Nanobody design against a Burkholderiaceae tail assembly chaperone

The target is a tail assembly chaperone from Burkholderiaceae, possibly a single domain of it. The site considered here is mostly helical, with some adjoining loops, and mixes hydrophobic, polar and charged side chains.

Target sequence: MNSTVTIGGRTLPVPPASLKSIKRWLKAQQEYLDGSAEYLGELSEFIGATLTRERGGTPDLDRDWLDDVLDVTTIPVVLRAINTAGRIESGEGDQAQSTSTGTSSTPT

Starting nanobody (VHH) sequence: QVQLQESGGGLVQPGGSLRLSCAASGTDDSINYMGWYRQAPGKERELVASIDLDGETKYAESVEGRFTISRDNVKNTLYLQMNSLKPEDTAMYYCRDFMLASWGQGTQVTVSS

Co-folded model of the target and the binder:
């Protein structure tokens, strides 16, 4: 099961963030004021590095386009998708669980 | 959109205790990387405490030994237990989801005699 996000008129696959990217993003939030140029640069790098991952992402994604479509309305959506992808990888243990629906044993 | 809602603030005498809560609403997201910040009038927001996925906690030096951050992953609720409160702890307290870069609306803590 893959997380996706729709921004700038495109639907993109969203892989989980790497541990390296998560640690960098967490450190940046401790070092830089919310909304500063340094903070926004680190936010853009976290999203860009994650969306361009070879595994599960879009390695040839245009980073300039990405920075153009990221704004106060799209950033929260993208970050949620990244968080959701990480939750699935970190502990859900998912094998295709569509058969676990509560109405019957009929898969969907 | 995720909404974070803080509660538990109020007026308390020096030496008193309060427990702040932060509930995530609007989604079933986990609260893996969370923190509490505070902002006194005329000052910048400062990190007070944080907790990571493994449950490792970090505290500002000014609150270490007095404050305890914790979370309940079943209820998706973050807590800050504040003991031995001092007047300098007076501030608006905000919870933050680091992965979502999101803030709650804040809850006021006032420590005065």
């Amino acid at each position: 099961m893959n997380s996706t996000v729709t921004i700038g008129g495109r639907t993109l696959p969203v892989p989980p963030a790497s541990l390296k990217s998560i640690k960098r993003w967490l450190k940046a939030q401790q070092e830089y004021l919310d909304g500063s140029a340094e903070y926004l640069g680190e936010l853009s790098e976290f999203i860009g590095a994650t969306l361009t991952r070879e595994r599960g992402g879009t390695p040839d994604l245009d980073r300039d386009w990405l920075d153009d479509v990221l704004d106060v309305t799209t950033i929260p959506v993208v970050l949620r998708a990244i968080n959701t992808a990480g939750r699935i990888e970190s502990g859900e243990g998912d094998q295709a669980q569509s058969t676990s629906t509560g109405t019957s044993s009929t898969p969907t | 959109q995720v909404q974070l809602q803080e509660s538990g603030g109020g007026l308390v005498q020096p030496g008193g205790s309060l427990r702040l809560s932060c509930a995530a609403s609007g989604t079933d997201d986990s609260i893996n990387y969370m923190g509490w910040y505070r902002q006194a009038p005329g000052k910048e927001r400062e990190l007070v405490a944080s907790i990571d996925l493994d449950g490792e906690t970090k505290y500002a030096e000014s609150v270490e030994g007095r404050f305890t951050i914790s979370r309940d992953n079943v209820k998706n609720t973050l807590y800050l237990q504040m003991n031995s409160l001092k007047p300098e702890d007076t501030a608006m307290y905000y919870c933050r989801d680091f992965m979502l870069a999101s803030w709650g609306q804040g809850t006021q803590v006032t420590v005065s005699s």

All structures and binding outcomes here are computed, with no measured affinities behind them. Residues are numbered sequentially along each chain, not by an antibody scheme. Each trial makes one or more swaps in the incumbent, the best binder so far.

Trial 1. T27L/S50Y/L100W puts a larger side chain in each of the three CDRs. The starting design has no dependable placement on the target, so the old contacts are unknown. Predicted affinity is lower. The variant cannot be placed either, leaving the loss unexplained.

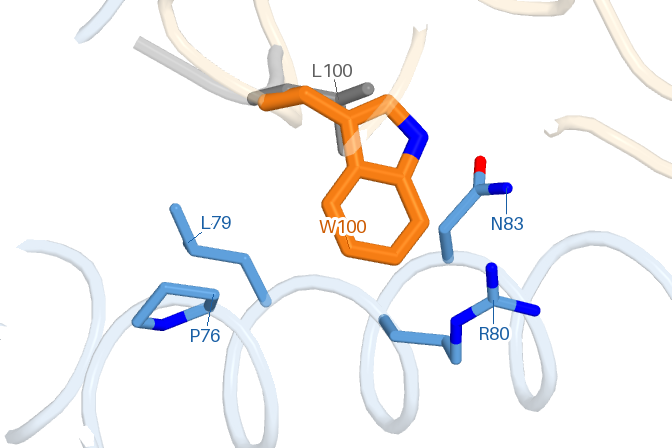
L100W, with the old side chain in gray, the new one in orange, and target Pro76, Leu79, Arg80 and Asn83 in blue. Dashes in these pictures mark polar contacts in a single prediction; the text goes by what most predictions agree on, which may be fewer bonds.

Trial 2. Y33L/F98Y removes an aromatic ring from CDR1 and adds a hydroxyl in CDR3, again without known contacts. The pair is expected to hurt. The binding mode remains uncertain, and neither swap can be blamed alone.

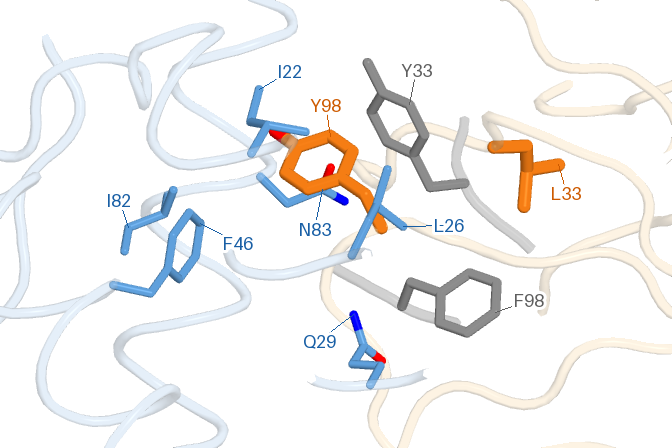
Y33L/F98Y with target Ile22, Leu26, Gln29, Phe46, Ile82 and Asn83.

Trial 3. D29A/S50G strips a carboxylate from CDR1 and a small polar side chain from CDR2 of the starting design. The result is a predicted loss, with no reliable complex to interpret.

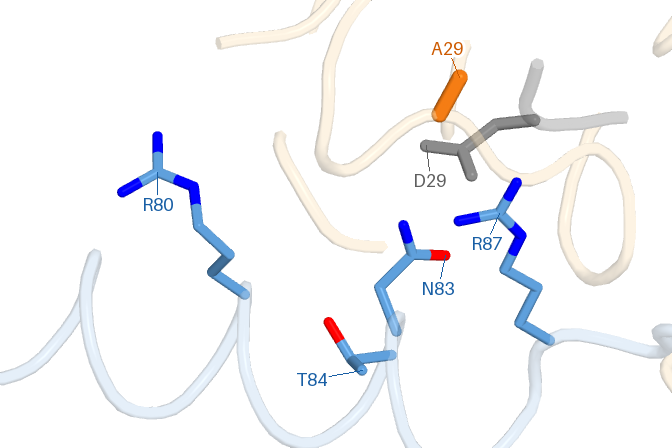
D29A with target Arg80, Asn83, Thr84 and Arg87.

Trial 4. F98Y/M99F alters adjacent CDR3 residues, adding a hydroxyl and exchanging a flexible chain for a ring. This variant is predicted to bind more weakly. Its contacts are as uncertain as those of the start.

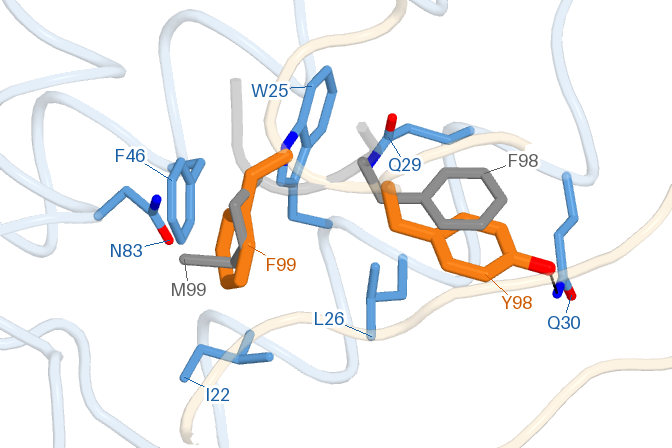
F98Y/M99F with target residues including Ile22, Trp25, Leu26, Gln29 and Gln30.

Trial 5. D29S/Y33F takes a negative charge and a phenolic hydroxyl out of CDR1. Predicted affinity falls, and no trustworthy placement emerges. The starting design remains the incumbent.

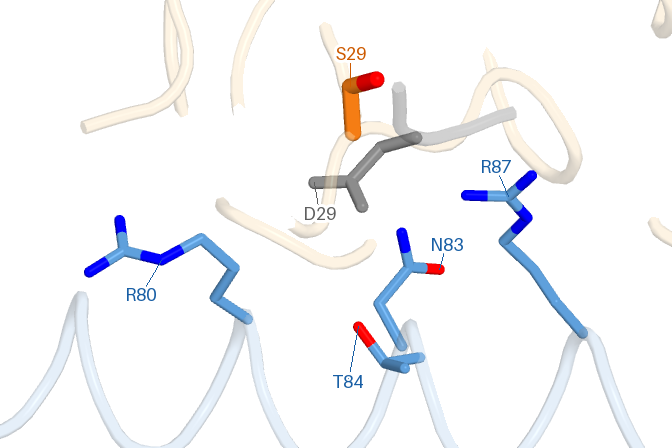
D29S with target Arg80, Asn83, Thr84 and Arg87.

Trial 6. D29N/N32E moves a negative charge along CDR1, between positions with no known contacts. The pair is expected to help and is carried forward. The binder can now be placed: its Asn29 grazes target Arg87, while its Glu32 has no lasting partner. Such sparse contacts do not explain the gain.

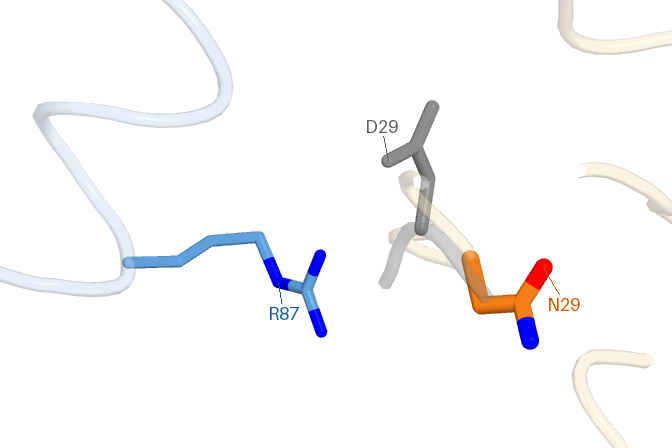
D29N with target Arg87, the old binder overlaid on the new pose.

Trial 7. T57L/R96H/F98Y changes CDR2 Thr57, which has no steady contact, and two CDR3 residues. Binder Arg96 hydrogen-bonds to target Gln29 and Tyr39. Binder Phe98 rests against target Leu26 and Gln29, and its backbone bonds to target Trp25 and Gln29. The variant is predicted to bind more tightly and becomes the incumbent. In a shifted pose, binder Tyr98 keeps those contacts and also touches and hydrogen-bonds to target Gln30. Binder His96 retains only the bond to target Gln29, and Leu57 remains unengaged. The added hydroxyl plausibly contributes, but it is not isolated, and F98Y was part of predicted losses in trials 2 and 4.

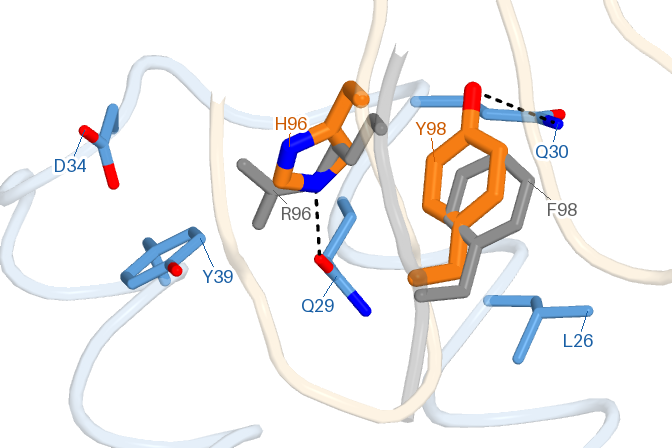
R96H/F98Y with target Leu26, Gln29, Gln30, Asp34 and Tyr39.

Trial 8. G55A adds a methyl group to a CDR2 glycine that brushes target Ser104. Predicted affinity is higher, and the swap is kept. The pose moves, and binder Ala55 makes no consistent contact. The benefit may be indirect, since replacing glycine restricts the shapes a loop can adopt.

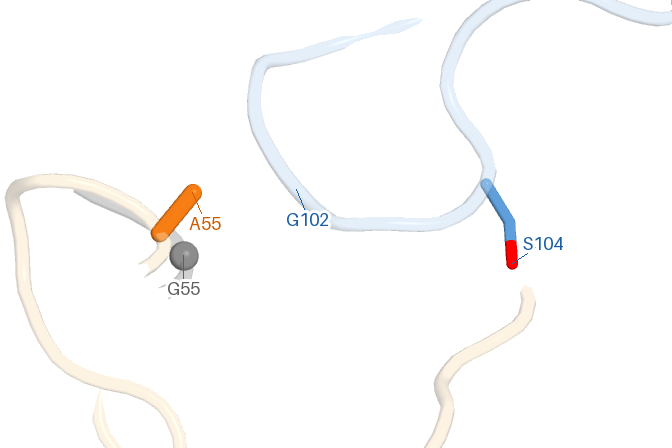
G55A with target Gly102 and Ser104.

Trial 9. S30R/K58L replaces CDR1 Ser30, lightly in touch with target Arg87, and CDR2 Lys58, hydrogen-bonded to target Gln30. The combination is expected to hurt. Binder Arg30 lies against target Arg87, bringing positive charges together, and binder Leu58 cannot make the lysine's bond. Either could account for the loss, although the altered pose brings binder Met99 onto target Phe46.

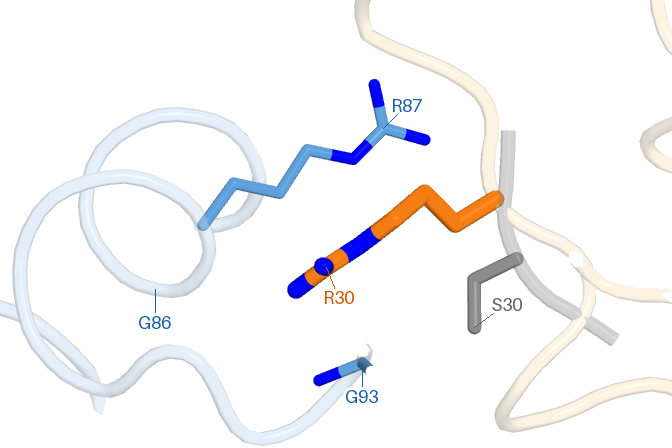
S30R with target Gly86, Arg87 and Gly93.

Trial 10. L100H changes the CDR3 leucine that nestles against target Leu79, Arg80 and Asn83. The predicted loss is large, and the binder no longer has a reliable placement. A polar imidazole is probably a poor substitute against the target's leucine and the aliphatic stem of its arginine.

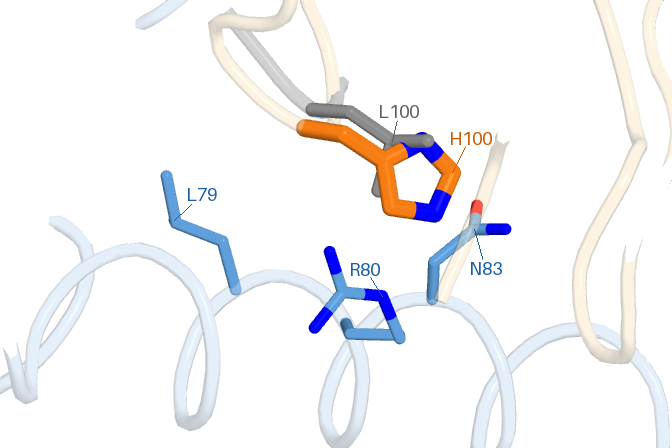
L100H with target Leu79, Arg80 and Asn83.

Trial 11. H96S shortens the CDR3 residue that hydrogen-bonds to target Gln29. Predicted affinity is far lower, and the new contacts cannot be assigned. Arginine and histidine both make this bond, so serine may simply be too short to reach.

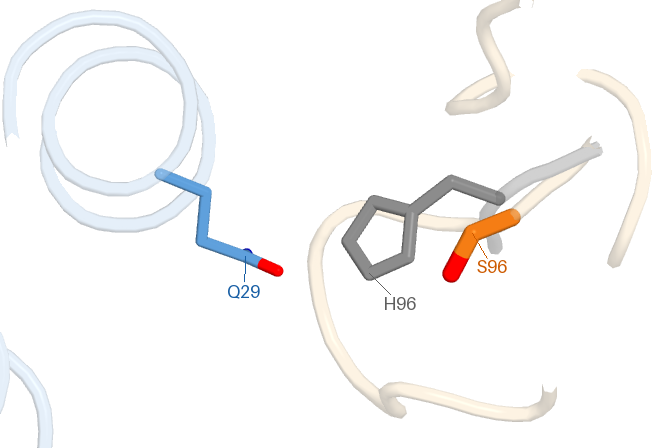
H96S with target Gln29, the variant overlaid on the earlier pose.

Trial 12. M99V puts a branched side chain where CDR3 Met99 contacts target Ile22 and Asn83. The variant is predicted to bind much more weakly. Valine reaches only target Asn83, the pose shifts, and binder Asn29 loses a backbone hydrogen bond with target Arg87. Methionine's length seems necessary to span these two parts of the site.

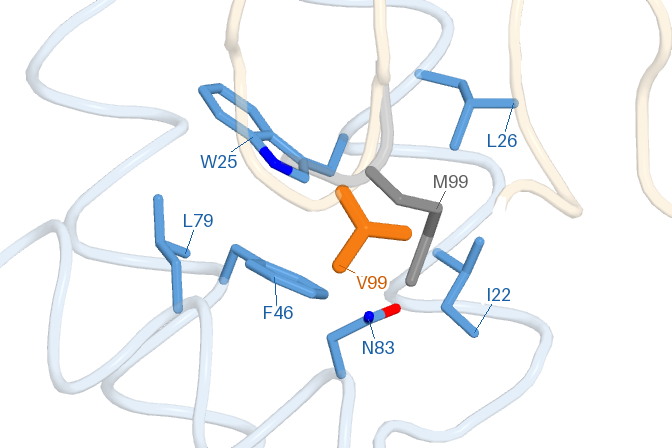
M99V with target Ile22, Trp25, Leu26, Phe46, Leu79 and Asn83.

Trial 13. D97N/Y98F neutralizes CDR3 Asp97, which skims target Gln29, and removes the hydroxyl from binder Tyr98, which engages target Trp25, Leu26, Gln29 and Gln30. A large predicted loss follows. Binder Asn97 keeps its light contact, and Phe98 keeps everything except the hydrogen bond to target Gln30. Elsewhere, binder Ser50 and Trp103 lose bonds to target Gln30 and Asp34 respectively, and binder Met99 leaves target Asn83. The hydroxyl may support a wider network, but the missing charge could also be responsible.

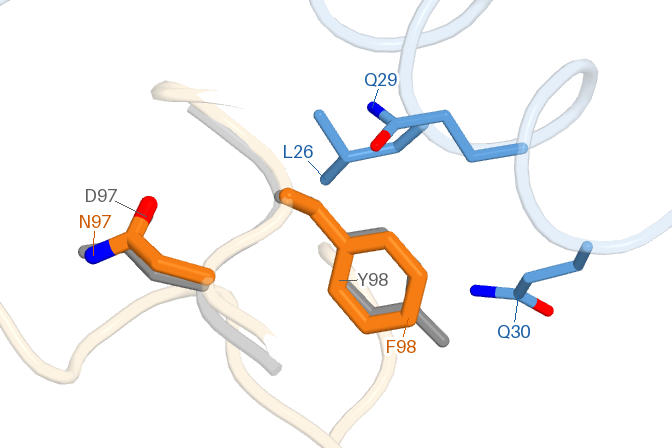
D97N/Y98F with target Leu26, Gln29 and Gln30.

Trial 14. Y98E/A101K introduces opposite charges into CDR3, replacing the same tyrosine and an alanine in marginal contact with target Trp25, Gln29, Tyr39 and Leu79. This is expected to hurt greatly, and the binding mode becomes uncertain. Glutamate lacks the ring's packing surface, while lysine may crowd a largely nonpolar spot; their effects cannot be separated.

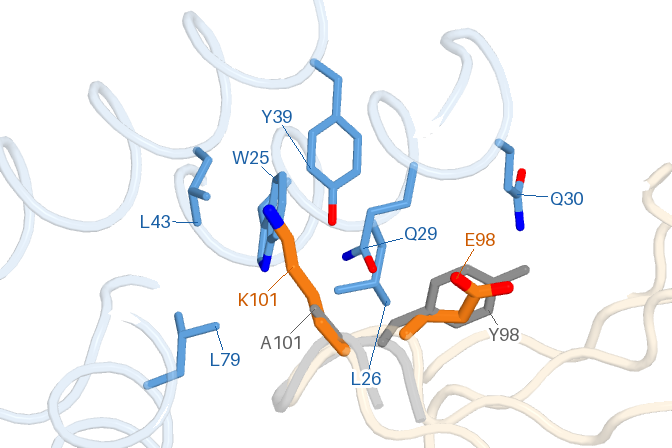
Y98E/A101K overlaid on the earlier pose, with target residues including Trp25, Leu26, Gln29, Tyr39 and Leu79.

Trial 15. L100T places a smaller, hydroxyl-bearing residue where binder Leu100 meets target Leu79, Arg80 and Asn83. Predicted affinity is lower. Threonine holds only target Asn83, and as the pose moves, the backbone bond between binder Asn29 and target Arg87 disappears. Together with L100H, this suggests that the position needs leucine's nonpolar bulk.

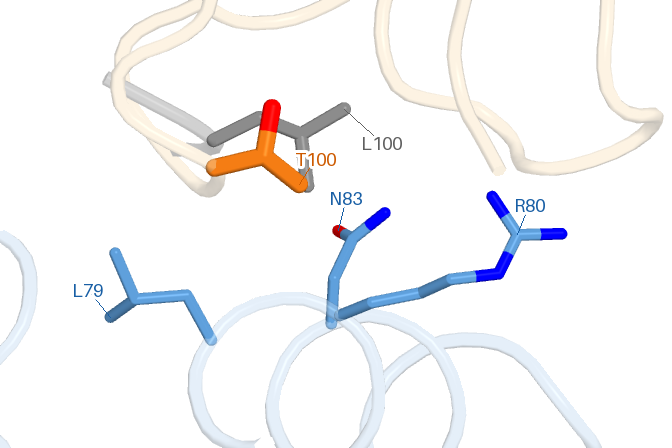
L100T with target Leu79, Arg80 and Asn83.

Trial 16. L53V/A55S trims CDR2 Leu53, which sits against target Leu19, Ile22 and Lys23, and adds a hydroxyl to the binder's unengaged Ala55. The outcome is a predicted gain, and both swaps enter the incumbent. Valine keeps the same partners in a shifted pose, and serine brushes target Thr99. The backbone bond between binder Asn29 and target Arg87 is lost here too, so it appears dispensable. The loop may sit more comfortably, but the contacts offer no clear cause.

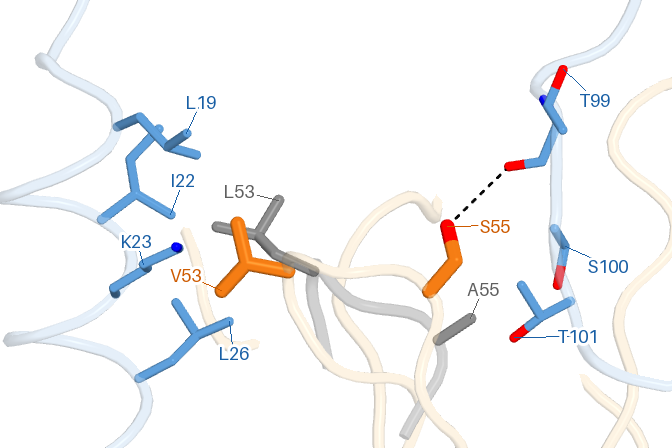
L53V/A55S with target residues including Leu19, Ile22, Lys23 and Thr99.

Trial 17. L57F/D97N enlarges CDR2 Leu57, which has no regular partner, and neutralizes binder Asp97 at the edge of target Gln29. The variant is predicted to bind far more weakly and cannot be placed with confidence. D97N now features in two large losses, hinting that the aspartate supports the shape of CDR3, though neither trial tests it alone.

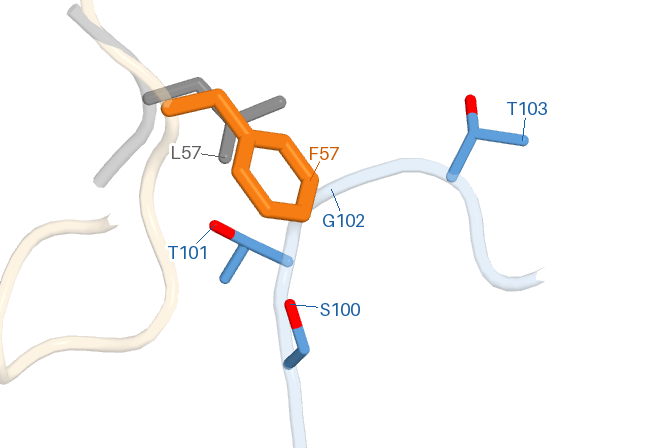
L57F overlaid on the earlier pose, with target Ser100, Thr101, Gly102 and Thr103.

Trial 18. Y98R substitutes a flexible cation for the CDR3 ring lying across target Leu26, Gln29 and Gln30. Predicted affinity drops sharply, and no dependable complex remains. Arginine can donate hydrogen bonds, so the likely problem is its shape or charge on an uncharged patch suited to an aromatic ring.

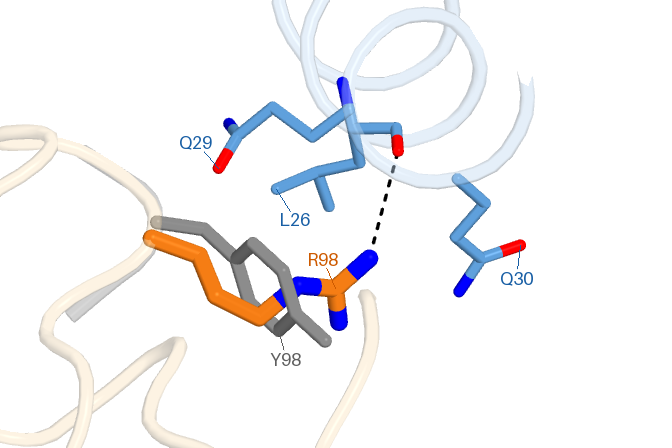
Y98R with target Leu26, Gln29 and Gln30.

Trial 19. T27P/Y33W/M99D alters CDR1 Thr27, which grazes target Arg87, and CDR1 Tyr33, which covers target Ile22 and Leu26. It also replaces CDR3 Met99, now touching target Ile22, Phe46 and Asn83. The set is expected to hurt severely, and its contacts are unresolved. Burying aspartate among hydrophobic residues is a plausible cause, but proline's rigidity or tryptophan's bulk may contribute.

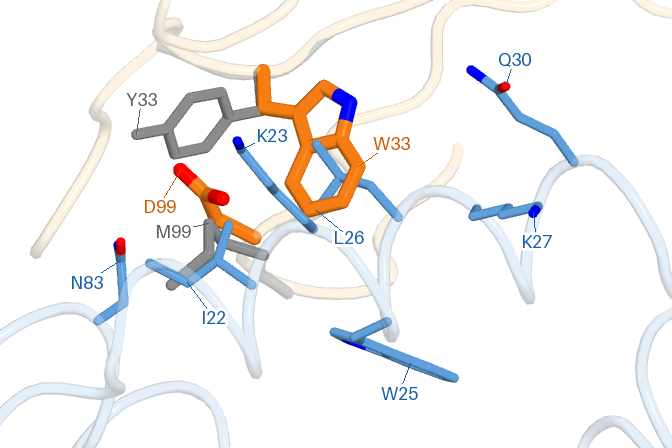
Y33W/M99D overlaid on the earlier pose, with target residues including Ile22, Trp25, Leu26 and Asn83.

The best design overall is that of trial 16, which carries D29N/N32E/L53V/G55S/T57L/R96H/F98Y. Its predicted affinity is far higher than that of the start, and its interface is modelled with moderate confidence.

Final sequence: QVQLQESGGGLVQPGGSLRLSCAASGTDNSIEYMGWYRQAPGKERELVASIDVDSELKYAESVEGRFTISRDNVKNTLYLQMNSLKPEDTAMYYCHDYMLASWGQGTQVTVSS

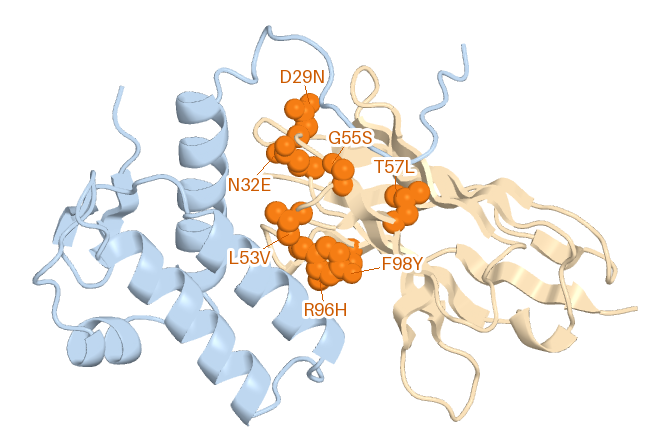
The final complex, with the target in pale blue, the binder in pale orange, and side chains that differ from the start as orange spheres.

The predictions favor a binder anchored by CDR3. Position 96 suits a polar side chain long enough to reach target Gln29. Position 98 suits tyrosine, which lies against target Leu26, bonds through its backbone to target Trp25 and Gln29, and hydrogen-bonds to target Gln30. Position 99 favors a long, flexible hydrophobe spanning target Ile22, Phe46 and Asn83, and position 100 favors leucine against target Leu79, Arg80 and Asn83.

The surrounding modelled contacts are not tested individually. Binder Tyr33 and Val53 cover the hydrophobic surface around target Ile22. Binder Asp28 forms salt bridges with target Arg80 and Arg87, as binder Asp54 does with target Lys23. Binder Ser50 and Lys58 hydrogen-bond to target Gln30, while framework Leu47 touches that glutamine and framework Trp103 bonds to target Asp34.

The predictions disfavor short side chains at binder positions 96 and 99, charge at 98, and polar residues at 100. Less certainly, because the evidence comes from combined swaps, they also argue against neutralizing binder Asp97, giving up hydrogen bonds to target Gln30, or placing a positive charge beside target Arg87.